# Redesigning a minibinder against an SH3b domain-containing protein

The target is an SH3b domain-containing protein from Winogradskyella sp. J14-2, and the sequence used here may be one domain of it.

Target sequence: MFNSLLAQQNDNQDCEFKPFEVYINDTDIYSNLRDAPNGDIVFKINNKLSDNSVLTVIGYKNGWFKVNEINGIYYNFTLSDVEVWIHQSIVDTAFTYSTDLLDKPKGKKVVTIPQETTGGFSILDMHCNWIKLKTKDGTGWVPSEKLCGSPVTTCP

Starting minibinder, 85 residues: GIEVEVENMTEEEEAALREILEEIKEEDGLDDLDIRVEAIAPPREGDDTRVIRVIRKGKGPLRMKVPDLLDHRDEIVELLRDLLN

The structures and binding outcomes described here were all computed by structure prediction; none was measured in an experiment.

## p.Arg63Gln with p.Glu78Gln

The first design changed two binder residues. Arg63 sits on strand 4, where its backbone hydrogen-bonded to the backbone of the target's Thr78. Glu78 sits on helix 2 and had no lasting contact with the target. Both mutations replaced a charged side chain with a neutral, polar one.

Computed binding went up, and this design became the baseline. Gln63 kept the backbone hydrogen bond to the target's Thr78, while Gln78 now rested against the target's Leu49. A salt bridge between the binder's Arg53 and the target's Asp81 disappeared, so the gain came despite that loss. One plausible reason is that a neutral side chain sits more easily than a charged one beside a greasy leucine, but the two mutations were made together and their shares cannot be separated.

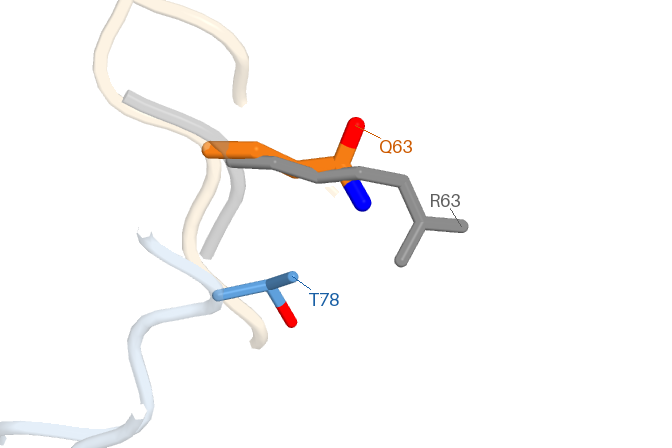
Close-up of p.Arg63Gln, with the old side chain in gray, the new one in orange and the target's Thr78 in blue. In every panel, a dashed line is a polar contact in that particular model; a bond that most other predictions lack is treated as absent in the text.

## p.Pro61Gln with p.Gln78Arg

The next design returned to helix 2 and added a change in a loop. Binder Pro61 lies just before strand 4 and made only light contact with the target's Asp81 and Val82. Gln78 was the residue just introduced, resting on the target's Leu49. The mutations put a longer polar side chain at 61 and a positive charge at 78.

Computed binding fell by a large margin, and the baseline stayed as it was. The prediction no longer settled on a defined placement for the binder, so there are no new contacts to interpret. Placing a full charge near Leu49 may have contributed, since leucine offers it no partner, but the change at Pro61 could equally be involved.

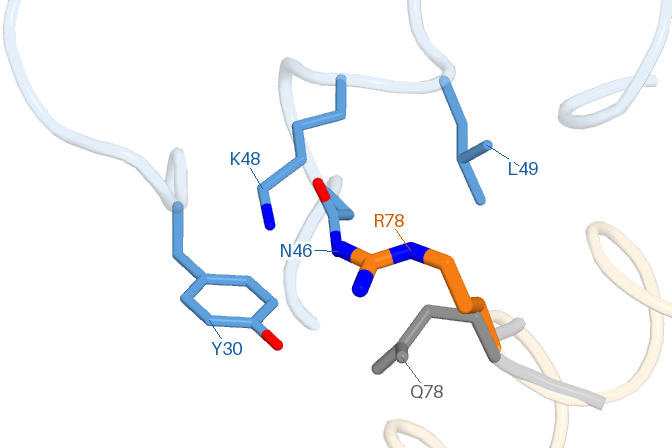
Close-up of p.Gln78Arg, with the variant laid onto the earlier design's pose and the target's Tyr30, Asn46, Lys48 and Leu49 drawn.

## p.Pro61Ala

This design changed position 61 alone. The baseline's Pro61 touched the target's Asp81 and Val82 lightly, and alanine is a smaller residue without proline's rigid ring.

Computed binding went down, so Pro61 was kept. Ala61 still brushed Asp81 and Val82, and it came near the target's Thr78 as well. The contact pattern therefore does not account for the drop. Alanine's smaller nonpolar surface is a possible reason, though only a tentative one.

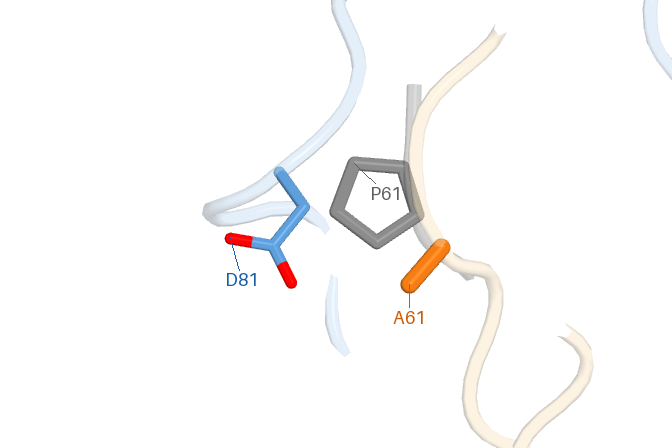
Close-up of p.Pro61Ala, with the target's Asp81 drawn.

## p.Lys65Arg

Binder Lys65, on strand 4, did two things in the baseline: its backbone hydrogen-bonded to the backbone of the target's Asn76, and its side chain lay against the same residue. Arginine keeps the positive charge but has a bulkier end group.

The swap lowered computed binding, and the baseline did not change. Arg65 itself preserved both contacts with Asn76. The differences appeared elsewhere: binder Asp82 gained a hydrogen bond to the target's Asn46, while Gln63 lost its backbone hydrogen bond to Thr78 and Leu83 lost its packing against the target's Phe43. Since charge was conserved, the extra bulk of arginine is the likelier source of the disturbance.

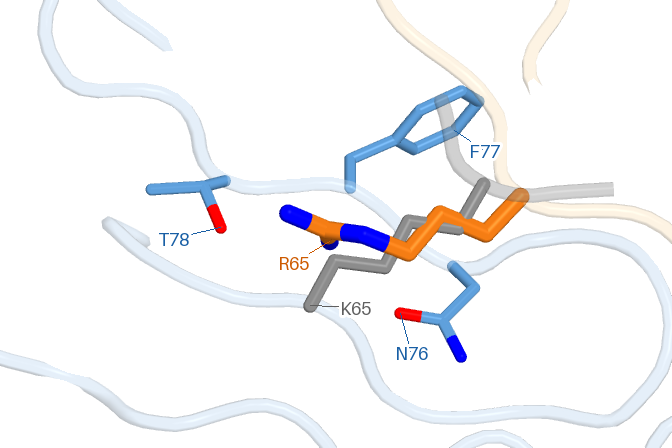
Close-up of p.Lys65Arg, with the target's Asn76, Phe77 and Thr78 drawn.

## p.Glu11Pro

This mutation lies away from the interface. Glu11 is on helix 1 of the binder and had no lasting contact with the target. Proline removes its negative charge and brings a rigid ring into the chain.

Computed binding rose, and the design with Pro11 became the new baseline. Pro11 did not touch the target either. The one recorded change at the interface was the return of the salt bridge between binder Arg53 and the target's Asp81. How a change on helix 1 would lead to that is not something the contacts explain, so the benefit is best treated as an unexplained, indirect effect.

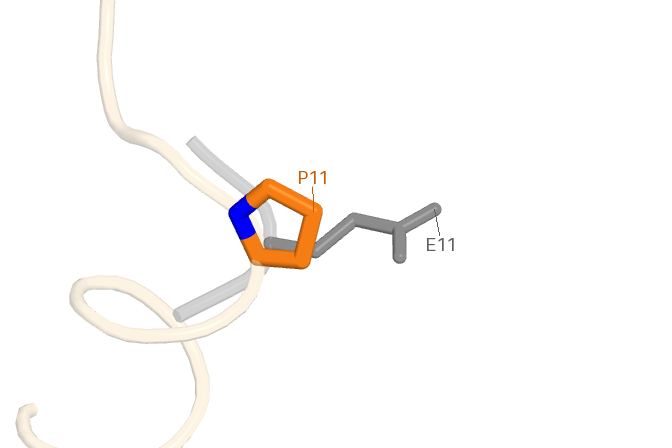
Close-up of p.Glu11Pro, where no target residue is close enough to be drawn.

## p.Leu62Met with p.Leu79Ile

Two greasy binder residues were exchanged for other greasy ones. Leu62, on strand 4, packed against the target's Phe43. Leu79, on helix 2, packed against the target's Tyr74 and Tyr75.

Computed binding declined, and both leucines stayed in the baseline. This happened even though the list of neighbors grew: Met62 reached the target's Phe43, Phe77 and Leu79, and Ile79 reached Leu49 as well as the two tyrosines. Against that, binder His72 lost its hydrogen bond to Tyr74. Hydrophobic character was preserved at both positions, so the difference may lie in side-chain shape, but the pair does not show which mutation mattered.

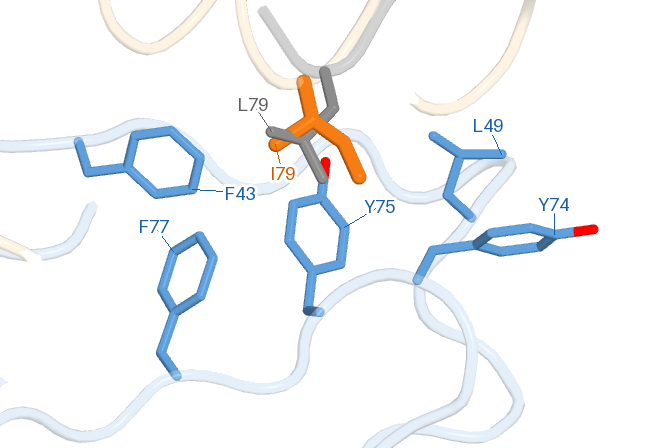
Close-up of p.Leu79Ile, with the target's Phe43, Leu49, Tyr74, Tyr75 and Phe77 drawn.

## p.Gln63Val

Gln63 on strand 4 was linked to the target's Thr78 through a backbone-to-backbone hydrogen bond. Valine has a backbone too, so in principle it could make the same bond, but its side chain is nonpolar and branched.

Computed binding dropped sharply, and Gln63 was retained. Val63 made only glancing contact with the target's Asn76, Phe77 and Thr78, and the backbone hydrogen bond was gone. The salt bridge from binder Arg53 to the target's Asp81 was lost as well. A likely reason is that a nonpolar side chain suits this position less well than a polar one, with the strand pairing weakened as a result.

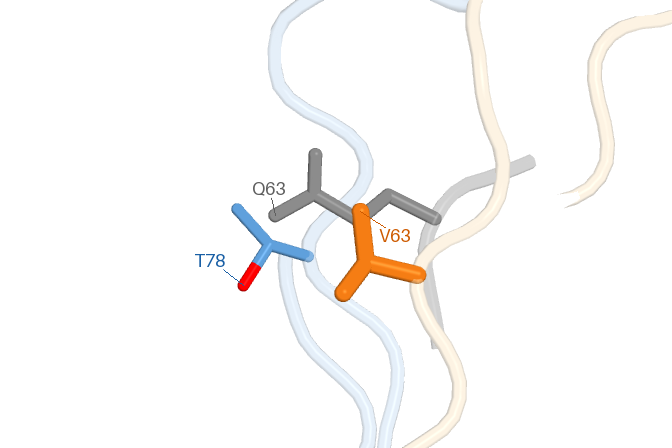
Close-up of p.Gln63Val, with the target's Thr78 drawn.

## p.Gln78Leu with p.Leu79Trp

Neighboring positions on helix 2 were changed together. In the baseline, Gln78 rested on the target's Leu49, and Leu79 packed against the target's Tyr74 and Tyr75. The mutations made position 78 fully hydrophobic and put a much larger aromatic ring at 79.

The result was a large fall in computed binding, and the baseline held. No dependable placement of the binder emerged, so neither new side chain can be assigned a contact. Tryptophan may simply be too large for the space leucine filled, although the change at 78 was never tested apart from it.

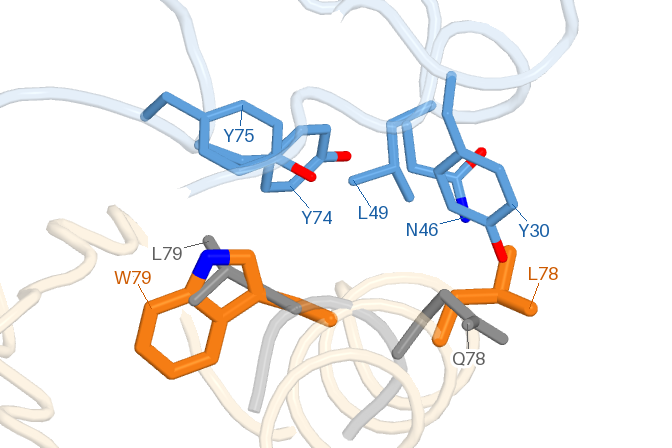
Close-up of p.Leu79Trp and p.Gln78Leu, with the target's Tyr30, Asn46, Leu49, Tyr74 and Tyr75 drawn.

## p.Gln63Val with p.Met64Leu

Here the valine at 63 came back with a change beside it. Gln63 held its backbone hydrogen bond to the target's Thr78, and Met64, the next residue on strand 4, packed against the target's Phe77. Leucine is also hydrophobic, but shorter than methionine.

Computed binding again fell far, and the baseline was unchanged. This time the predicted placement itself became unreliable. Valine at 63 had already been costly alone, which is reason enough to expect trouble, so this design says little about leucine at 64.

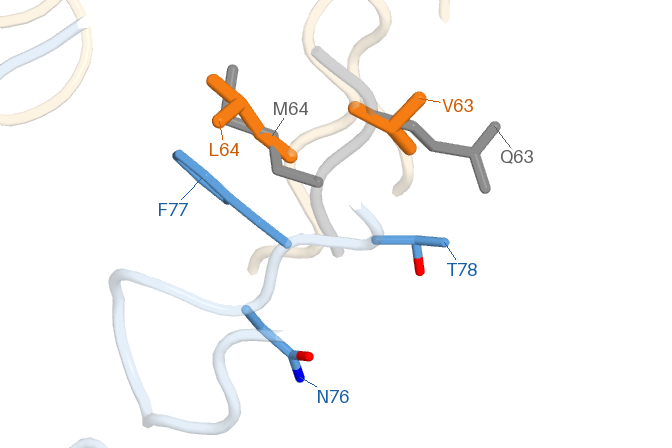
Close-up of p.Gln63Val and p.Met64Leu, with the variant laid onto the earlier design's pose and the target's Asn76, Phe77 and Thr78 drawn.

## p.Met64Trp

Position 64 was now changed alone. Met64 packed against the target's Phe77, and tryptophan offers a broad aromatic surface plus a group able to form a hydrogen bond.

Computed binding went up, and Trp64 entered the baseline. Its side chain still packed against Phe77 and also hydrogen-bonded to the backbone of the target's Tyr74. Two other contacts vanished: the Arg53 salt bridge to Asp81 and the packing of binder Leu83 against the target's Phe43. The likely reason for the net gain is that tryptophan pairs aromatic contact with a hydrogen bond, which methionine's side chain did not do here.

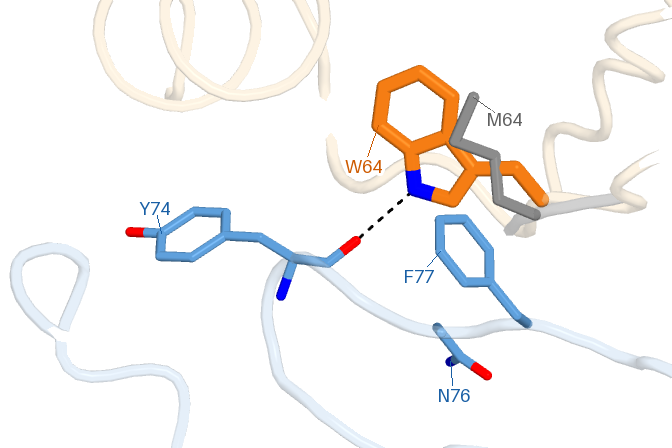
Close-up of p.Met64Trp, with the target's Tyr74, Asn76 and Phe77 drawn.

## p.Asn85Gln

Asn85 is the last residue of the binder, in a loop with no lasting contact with the target. Glutamine has the same amide group on a slightly longer side chain.

Computed binding was essentially unchanged, and the baseline kept Asn85. Gln85 made no lasting contact either, which fits a conservative swap at a position away from the target.

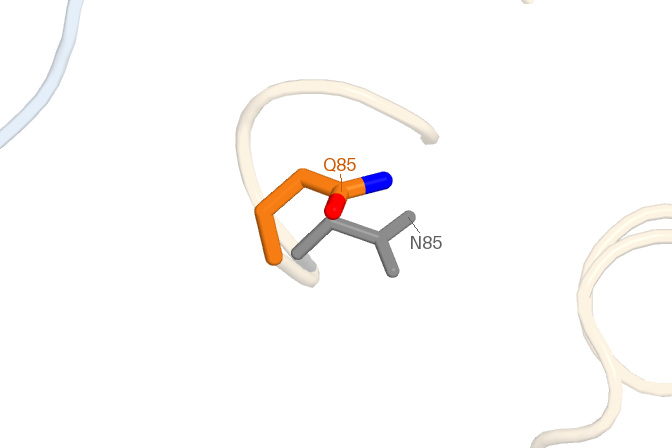
Close-up of p.Asn85Gln, where no target residue is close enough to be drawn.

## p.Pro67Phe

Pro67 sits in the loop after strand 4 and packed against the target's Tyr74. Phenylalanine is larger and aromatic, so it might have been expected to stack on a tyrosine.

Computed binding went down, and Pro67 remained. Phe67 did not keep the contact with Tyr74 and only grazed the target's Asn76. Binder Glu75 also lost its hydrogen bond to Tyr74. The compact proline probably suits this spot better than a bulky ring.

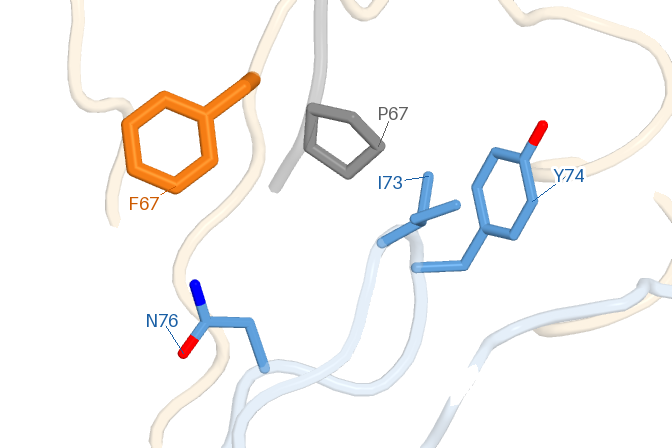
Close-up of p.Pro67Phe, with the target's Ile73, Tyr74 and Asn76 drawn.

## p.Leu62Asp with p.Leu79Tyr

The two leucines were changed together again, more drastically. Leu62 packed against the target's Phe43, and Leu79 against Tyr74 and Tyr75. The mutations put a negative charge at 62 and a larger, partly polar ring at 79.

Computed binding fell steeply, and the baseline stood. The binder's predicted position was no longer well defined. A charged aspartate is a poor match for the aromatic Phe43, which may explain much of the loss, but tyrosine at 79 cannot be cleared of blame.

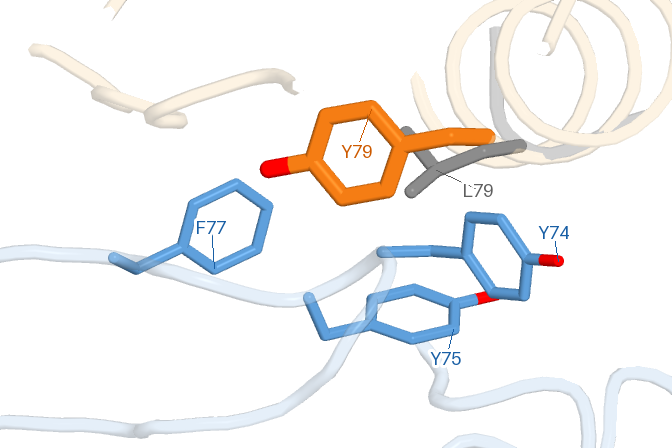
Close-up of p.Leu79Tyr, with the variant laid onto the earlier design's pose and the target's Tyr74, Tyr75 and Phe77 drawn.

## p.Trp64Leu

This design tested leucine at 64 without any other change. The baseline's Trp64 packed against the target's Phe77 and hydrogen-bonded to the backbone of Tyr74.

Computed binding fell by a wide margin, and Trp64 was kept. The prediction gave no trustworthy placement. Leucine has neither an aromatic ring nor a hydrogen-bonding side chain, which probably matters. That cannot be the whole account, because methionine lacks the ring too and still gave a defined interface in the earlier baseline.

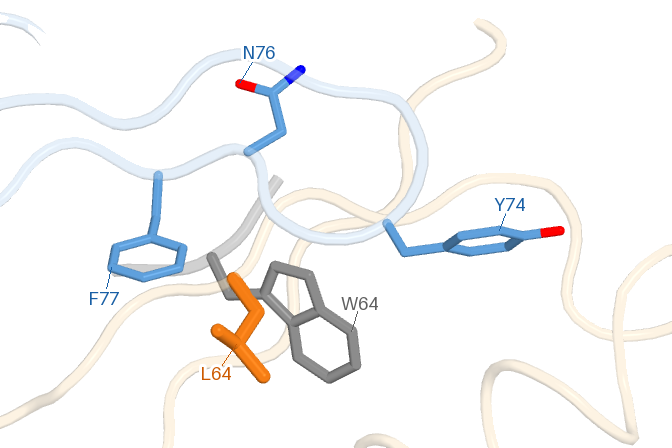
Close-up of p.Trp64Leu, with the target's Tyr74, Asn76 and Phe77 drawn.

## p.His72Ala

His72, on helix 2, both packed against the target's Tyr74 and hydrogen-bonded to it. Alanine cuts the side chain back to a single methyl group and removes any chance of that hydrogen bond.

Computed binding stayed about level, so the baseline kept His72. Ala72 still lay against Tyr74, but the hydrogen bonds to Tyr74 from both position 72 and binder Glu75 were gone. The remaining packing may be enough here, with those hydrogen bonds adding little to the prediction.

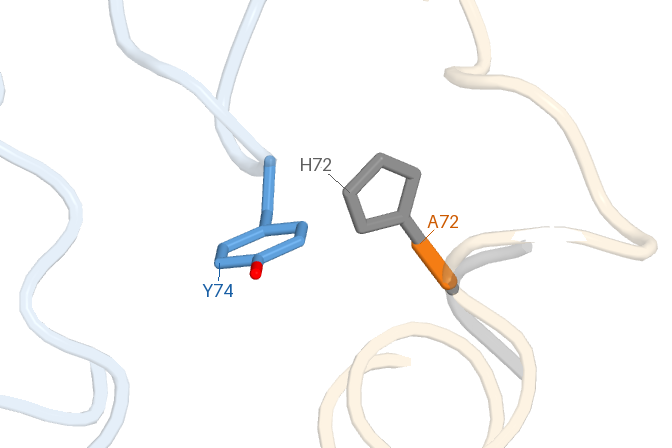
Close-up of p.His72Ala, with the target's Tyr74 drawn.

## The final design

The best design overall was the baseline carrying p.Arg63Gln, p.Glu78Gln, p.Glu11Pro and p.Met64Trp. Its computed binding was far above that of the starting minibinder, and its predicted interface was well defined.

Final minibinder: GIEVEVENMTPEEEAALREILEEIKEEDGLDDLDIRVEAIAPPREGDDTRVIRVIRKGKGPLQWKVPDLLDHRDEIVQLLRDLLN

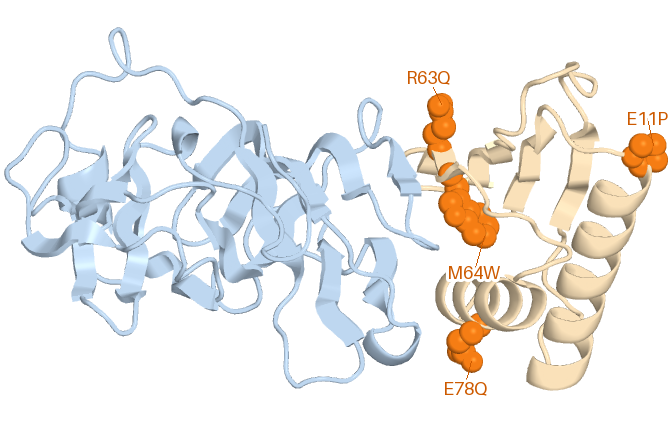
The whole final complex, with the target in pale blue, the binder in pale orange and the side chains that differ from the start as orange spheres.

## What this target wants from a binder

The predictions favor a binder that lays strand 4 along the target's Asn76 to Thr78 and sets helix 2 against Tyr74, Tyr75 and Leu49. On the strand, position 63 favors polar glutamine over valine, with its backbone bonded to Thr78. Position 64 favors tryptophan, which meets Phe77 and the backbone of Tyr74; methionine was serviceable, and leucine fared badly. Position 65 favors lysine over arginine beside Asn76.

Position 62 appears to want a hydrophobic side chain against Phe43, and leucine is the safest choice. Aspartate there is best avoided, though it was tried only alongside another mutation. In the flanking loops, the predictions favor proline at 61, near Asp81, and at 67, against Tyr74.

On helix 2, leucine at 79 suits the two tyrosines; isoleucine, tryptophan and tyrosine all came with losses, but always in pairs. Glutamine at 78 sits well by Leu49, while arginine and leucine remain doubtful for the same reason. Position 72 is more forgiving, since alanine did about as well as histidine. The Arg53 salt bridge to Asp81 seems dispensable, as computed binding rose twice when it was lost. Finally, p.Glu11Pro is a reminder that a residue far from the target can matter to the prediction even when the contacts do not say why.